# Mutating a minibinder against a helix-turn-helix regulator

An exposed isoleucine, set in a helix and surrounded by arginines, marks the binding site on this helix-turn-helix transcriptional regulator.

Target sequence: MATRSIEIGPAGIQAARNIERLRLLRGLSQRGLAERCTALGRPMTNIALSRTERARRRCDVDDLVAIASALGVSPISLLTTWAAPRG

Starting minibinder, 74 residues: MDKYDLIEEFFDELEEAGVSEETLELGEEFTSRMDAGDESVSIEEYARRFRRRSRRAARIFLRYARRFRRQFMQ

Backbone model:
């Protein structure tokens, strides 16, 4: 095997948490958010989004930008609003 | 067991088999269409698409296909 999958790191896990939180705050289903992403030119299914939110699917930069746009936030909001670390 | 538990089991099997991300995306496409009630979904067409990527993935898909049809086809 030429390469091994690298585990999803803390930033990816936090983005997953932020995506779910913001989606729920906006009253969107996973299918609804996925449809918005698809309409913006980034094909996404509700199953893919569900796995993204559970950190079972890697969220690359293009996914992040599309999801942020579909949620009406900047991509930085998916990375920085979770950054309030607590002990 | 509900239909979403079945979907998780399917993906667990695919991941344990070490299939490519492209194959996982194919699974996401199929299960999303089944979940949406898309009656035009062809088990035979998806089996062929899975086989093109991996014989093991196709075997896993076929093992789950009948269960998906029962759970989602109505």

The structures and binding effects described here all come from a prediction model, and none from an experiment. The binder's first two helices meet the target's Ile47 and present acidic side chains to its Arg31, Arg51, Arg54, Arg56 and Arg57. Each step mutates the binder and is compared with the reference, the best design up to that point.

## Step 1: E8I and S32Y

Binder Glu8 forms a salt bridge with target Arg54. Binder Ser32 lies against the target's Thr45 and Ile47 and hydrogen-bonds to Asn46. The variant ranks far worse, and the model cannot place it reliably. Isoleucine cannot pair with arginine, and tyrosine may be too bulky for the serine's place.

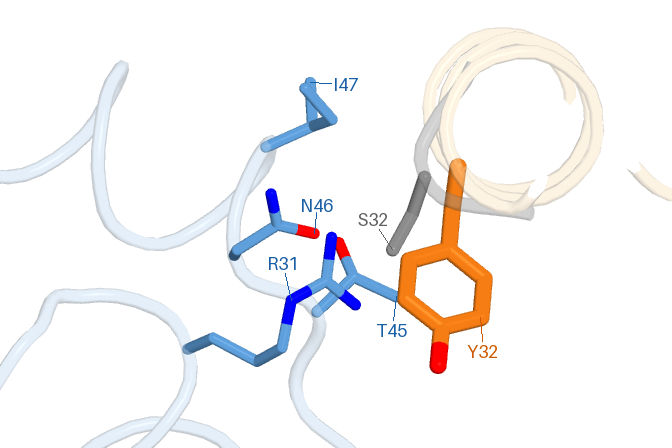
S32Y near target Arg31, Thr45, Asn46 and Ile47, with the old side chain gray, the new one orange and target residues blue. Throughout, dashed lines are the polar contacts of just the one model drawn; the text goes by what most predictions agree on, which may be fewer bonds.

## Step 2: I7R and D12P

In binder helix 1, Ile7 rests on target Ile47 and Asp12 pairs with target Arg56. The predicted effect is strongly negative, leaving the binding mode uncertain. Arginine brings positive charge toward a basic surface, while proline removes a carboxylate and probably disturbs the helix.

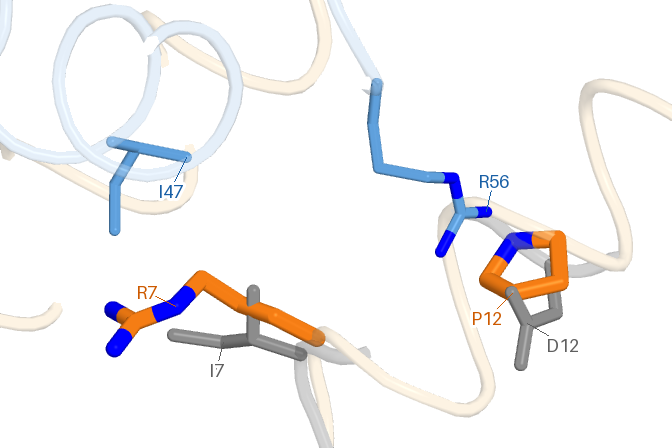
I7R and D12P laid onto the earlier design's pose, with target Ile47 and Arg56.

## Step 3: F11Y, E25F and E28Q

Binder Phe11 sits against the target's Ile47 and Arg51, and binder Glu25 grazes its Arg57. Binder Glu28 contacts target Ile47, Ala48 and Arg51, forming salt bridges with Arg51 and Arg57. The calculation heavily disfavors the variant and finds no dependable arrangement. Neutralizing Glu28 is a plausible cause, though not separable from the other mutations.

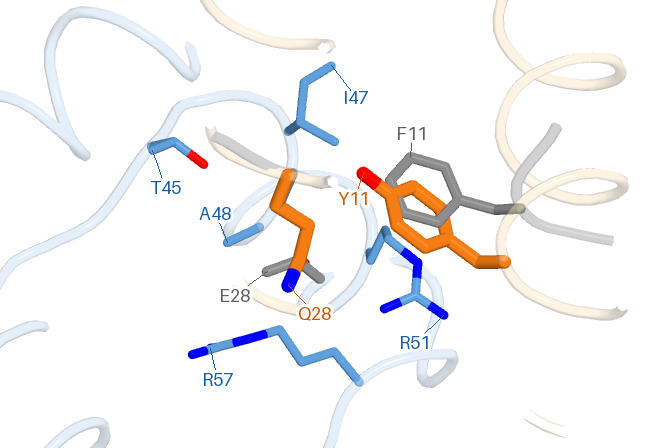
E28Q and F11Y with target Thr45, Ile47, Ala48, Arg51 and Arg57.

## Step 4: E13Y, T31L and A36G

Binder Glu13 has no lasting target contact, Thr31 only brushes target Ile47, and Ala36 skims target Arg31. This design ranks far better and becomes the reference.

Binder Leu31 now nestles against target Ile47, a hydrophobic match that may explain the gain, while Tyr13 and Gly36 add no contacts. Elsewhere, binder Tyr4 meets target Arg54, and Glu8 gains a salt bridge to target Arg51. Binder Phe11 leaves Ile47, Glu15 loses its bridge to Arg56, and Glu28 lies less closely against Arg51.

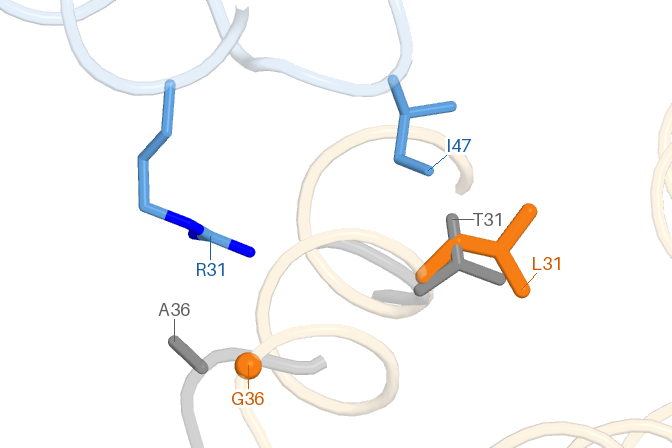
T31L and A36G with target Arg31 and Ile47.

## Step 5: F11W and E15D

Binder Phe11 now leans on target Arg51, which binder Glu15 only just reaches. The predicted effect is sharply negative, with no trustworthy placement. Tryptophan may fit poorly beside the arginine, although the shorter acid could also contribute.

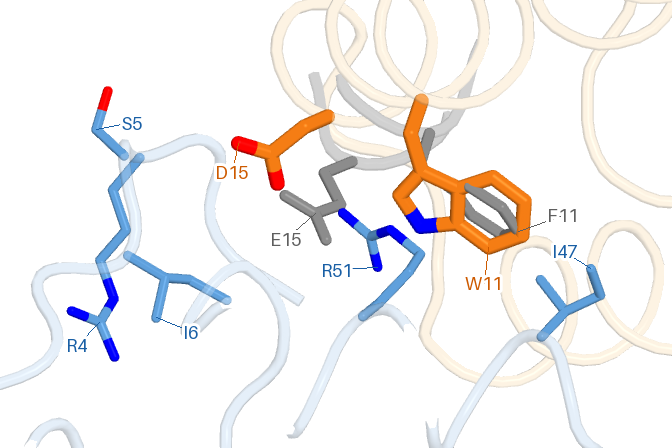
F11W and E15D with target Arg4, Ser5, Ile6, Ile47 and Arg51.

## Step 6: E15L and D35L

Binder Glu15 is marginal at target Arg51, whereas binder Asp35 forms a salt bridge with target Arg31 and a hydrogen bond with Asn46. The pair ranks far worse. Leu15 merely grazes target Thr3, and Leu35 sits loosely near the target's Arg31, Asn46 and Ile47. Trading polar bonds for glancing contact is the likely cost.

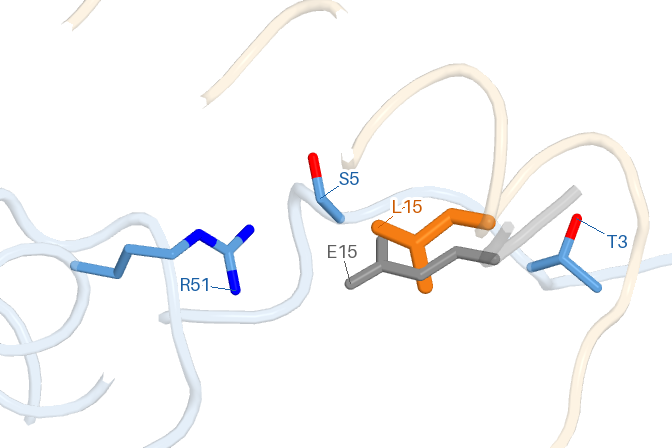
E15L with target Thr3, Ser5 and Arg51.

## Step 7: F11Y and D35Q

These mutations alter the binder's ring against target Arg51 and its acid at target Arg31 and Asn46. The calculation strongly disfavors them and cannot settle on a complex. Glutamine can hydrogen-bond but lacks the charge for a salt bridge, and tyrosine's hydroxyl may be a further burden.

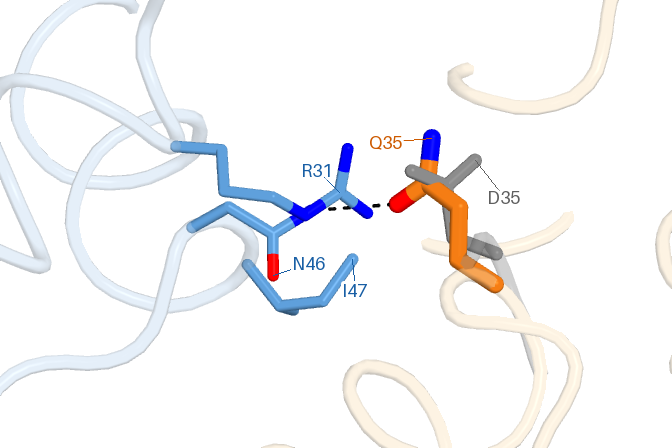
D35Q with target Arg31, Asn46 and Ile47.

## Step 8: E15F, F68L and Q71L

Binder Glu15 still has only its faint contact with target Arg51, and Phe68 and Gln71, in helix 4, have no steady contact. The predicted effect is positive, and all three mutations enter the reference.

Phe15 lies across the target's Arg4, Ser5 and Ile6, while the new leucines stay out of the interface. Binder Asp12 reaches target Ser5 and Tyr13 reaches target Met1 and Ala2, though binder Glu8 loses a salt bridge with Arg56. The broad ring probably helps by giving the target's N-terminal segment a surface to rest on.

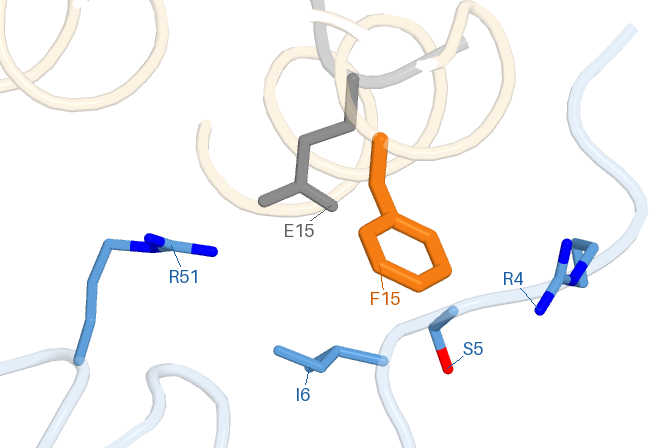
E15F with target Arg4, Ser5, Ile6 and Arg51.

## Step 9: E16Y and E29D

Binder Glu16 touches target Ala2 and hydrogen-bonds to Thr3, including its backbone. Binder Glu29 brushes target Thr45. The variant ranks worse. Asp29 keeps that light contact, but Tyr16 finds no steady partner, and binder Asp12 and Tyr13 lose their new contacts. A rigid ring here may suit the N-terminal segment less than a flexible chain does.

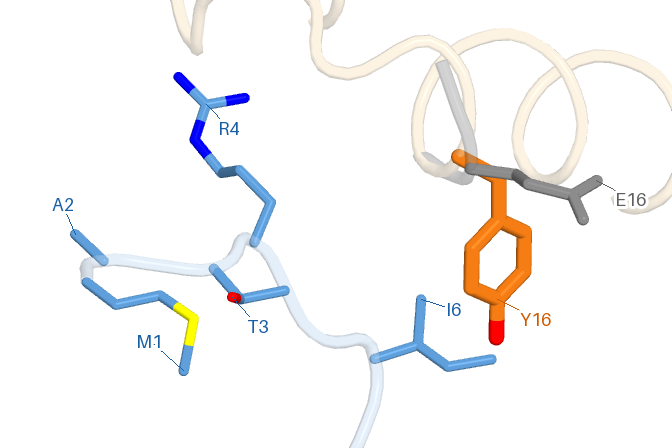
E16Y with the target's Met1, Ala2, Thr3, Arg4 and Ile6.

## Step 10: F11L, Y13F and G36S

Binder Phe11 contacts target Arg51, Tyr13 covers target Met1 and Ala2, and Gly36 skims target Arg31. The predicted effect is large and negative. Leu11 and Ser36 keep their predecessors' contacts, but Phe13 disengages. Binder Asp12 also loses target Ser5, and Glu16 loses a hydrogen bond to Thr3. A looser hold on the N-terminus may be responsible.

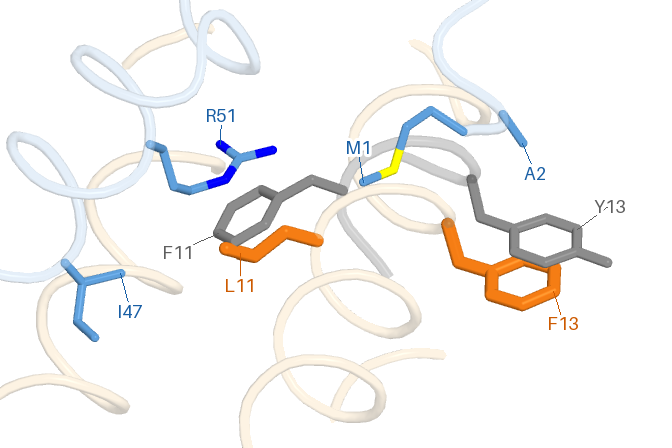
F11L and Y13F with target Met1, Ala2, Ile47 and Arg51.

## Step 11: Y13Q, F15E and L68Y

Binder Tyr13 and Phe15 lie along the target's Met1, Ala2 and Arg4 to Ile6, while Leu68 has no steady partner. The result ranks far worse. Gln13 and Tyr68 make no stable contact, and Glu15 only grazes target Arg51 and Arg56. Binder Asp12 and Glu16 lose N-terminal contacts too. Glu8 regains its bridge to target Arg56, apparently too little to replace the aromatic surface.

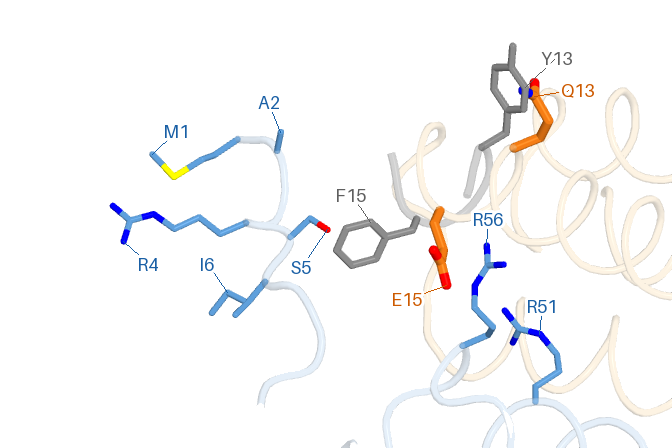
F15E and Y13Q with target Met1, Ala2, Arg4, Ser5, Ile6, Arg51 and Arg56.

## Step 12: E16M and E25R

Binder Glu16 holds the target's Ala2 and Thr3, and binder Glu25 is at the fringe of target Arg57. The calculation favors this pair, which is carried forward.

Met16 gives up the hydrogen bonds to lie against target Thr3 and Arg4. Binder Asp12 gains contact with both and hydrogen-bonds to Ser5, while Tyr13 leaves Met1 and Ala2. Arg25 forms a salt bridge with target Asp63, despite approaching the like charges of Arg42 and Arg57. Either the rearranged N-terminus or the new bridge could account for the gain.

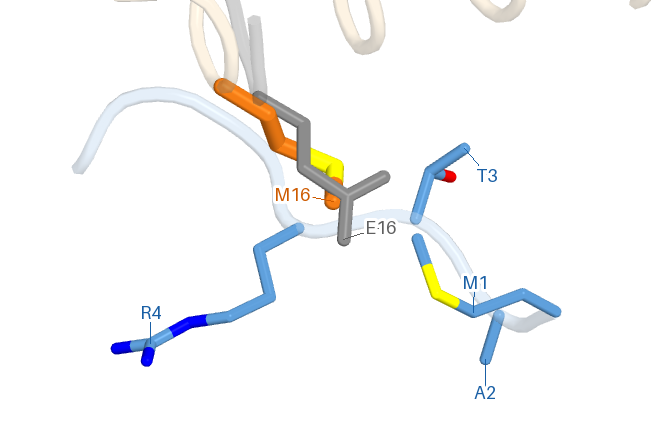
E16M with target Met1, Ala2, Thr3 and Arg4.

## Step 13: F11V, M16L and E28D

Binder Phe11 rests on target Arg51, Met16 on target Thr3 and Arg4, and Glu28 bridges target Arg51 and Arg57 beside Ile47 and Ala48. The variant is heavily disfavored, and its position on the target is unresolved. Aspartate keeps the charge but may fall short of the arginines, and valine and leucine also have less reach than the residues they replace.

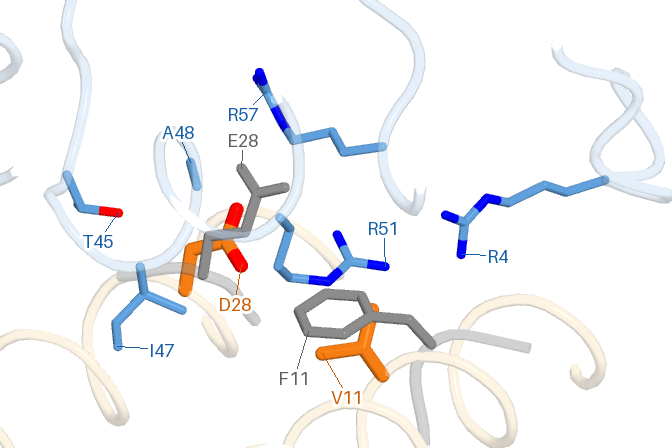
E28D and F11V with target Arg4, Thr45, Ile47, Ala48, Arg51 and Arg57.

## Step 14: Y4F, Y13R and L31F

Binder Tyr4 lies against target Arg54, Tyr13 against target Thr3, and Leu31 against target Ile47. The predicted effect is negative. Phe31 keeps its contact, but Phe4 loses Arg54 and Arg13 scarcely reaches Thr3. This suggests that both tyrosines are useful, although neither is changed alone.

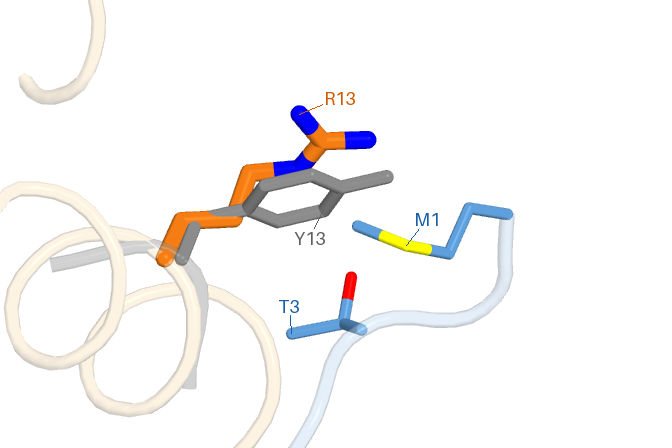
Y13R with target Met1 and Thr3.

## Step 15: F11W and D35Q

Binder Phe11 still meets target Arg51, and Asp35 still bonds to target Arg31 and Asn46. The combination ranks far worse, without a credible docked structure. A larger ring and a missing charge are both plausible causes, and each has appeared in an earlier disfavored variant.

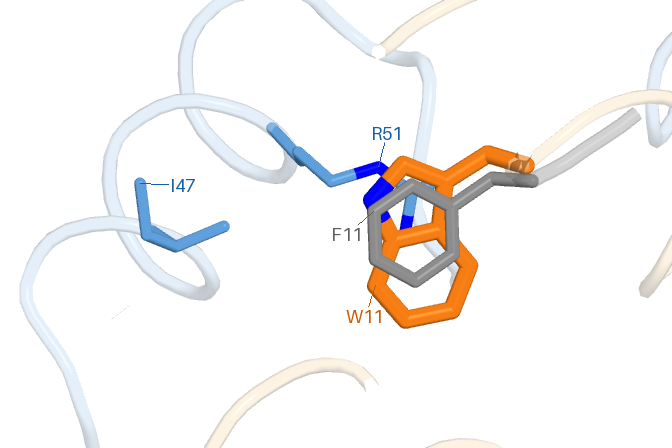
F11W laid onto the earlier design's pose, with target Ile47 and Arg51.

## Step 16: E9K, F15V and L31V

Binder Glu9 brushes target Thr3, Phe15 spans target Arg4 to Ile6, and Leu31 contacts target Ile47. The calculation strongly disfavors these mutations. Val31 still reaches Ile47, but Lys9 has no steady contact and Val15 retains only Ser5 and Ile6. Binder Asp12 loses its contacts with Thr3 and Arg4 and its hydrogen bond to Ser5. Valine at position 15 seems too small to support this segment.

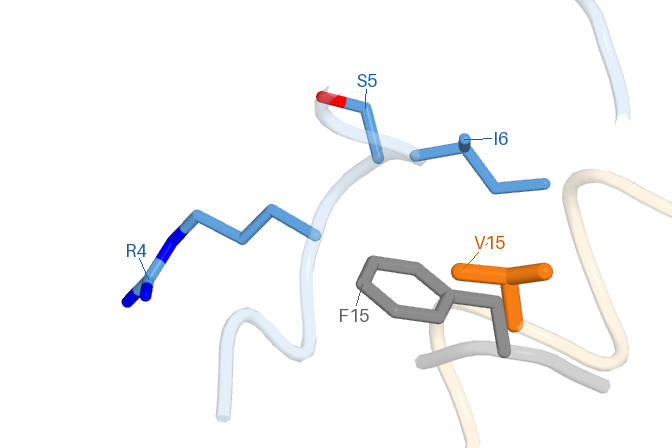
F15V with target Arg4, Ser5 and Ile6.

## The resulting design

The best design comes from step 12 and carries E13Y, E15F, E16M, E25R, T31L, A36G, F68L and Q71L. It ranks far better than the start, and its interface is predicted with confidence.

Final sequence: MDKYDLIEEFFDYLFMAGVSEETLRLGEEFLSRMDGGDESVSIEEYARRFRRRSRRAARIFLRYARRLRRLFMQ

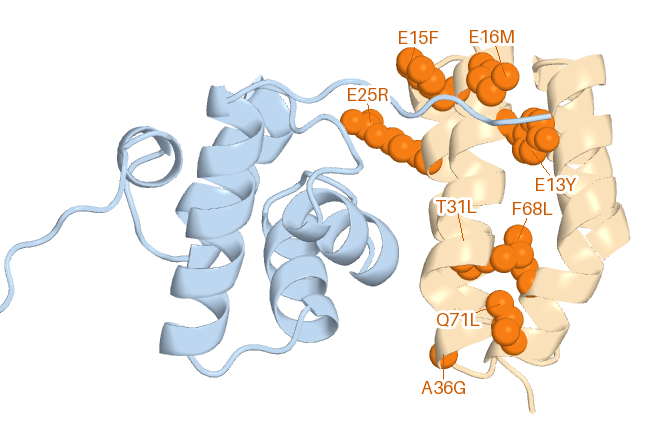
The final complex, with the target pale blue, the binder pale orange and side chains that differ from the start as orange spheres.

## What this target wants

The predictions favor acids facing the target's arginines: binder Glu8 at Arg51 and Arg54, Asp12 at Arg56, Glu28 at Arg51 and Arg57, and Asp35 at Arg31. They also favor leucine at binder position 31 against target Ile47, with a small Ser32 joining Asp35 in hydrogen bonds to target Asn46. Binder Tyr4 and Phe11 supply rings for target Arg54 and Arg51.

Along the target's Thr3 to Ile6, the favored binder surface combines Phe15, Tyr13 and a flexible Met16, with Asp12 hydrogen-bonding to Ser5. Binder Arg25 can reach target Asp63, despite the positive charges nearby.

The calculation disfavors variants that neutralize the bridging acids, shorten Glu28, replace Phe11 or Tyr13, shrink Phe15 or put proline in helix 1. Because every mutation is made alongside others, these preferences for individual positions remain inferences.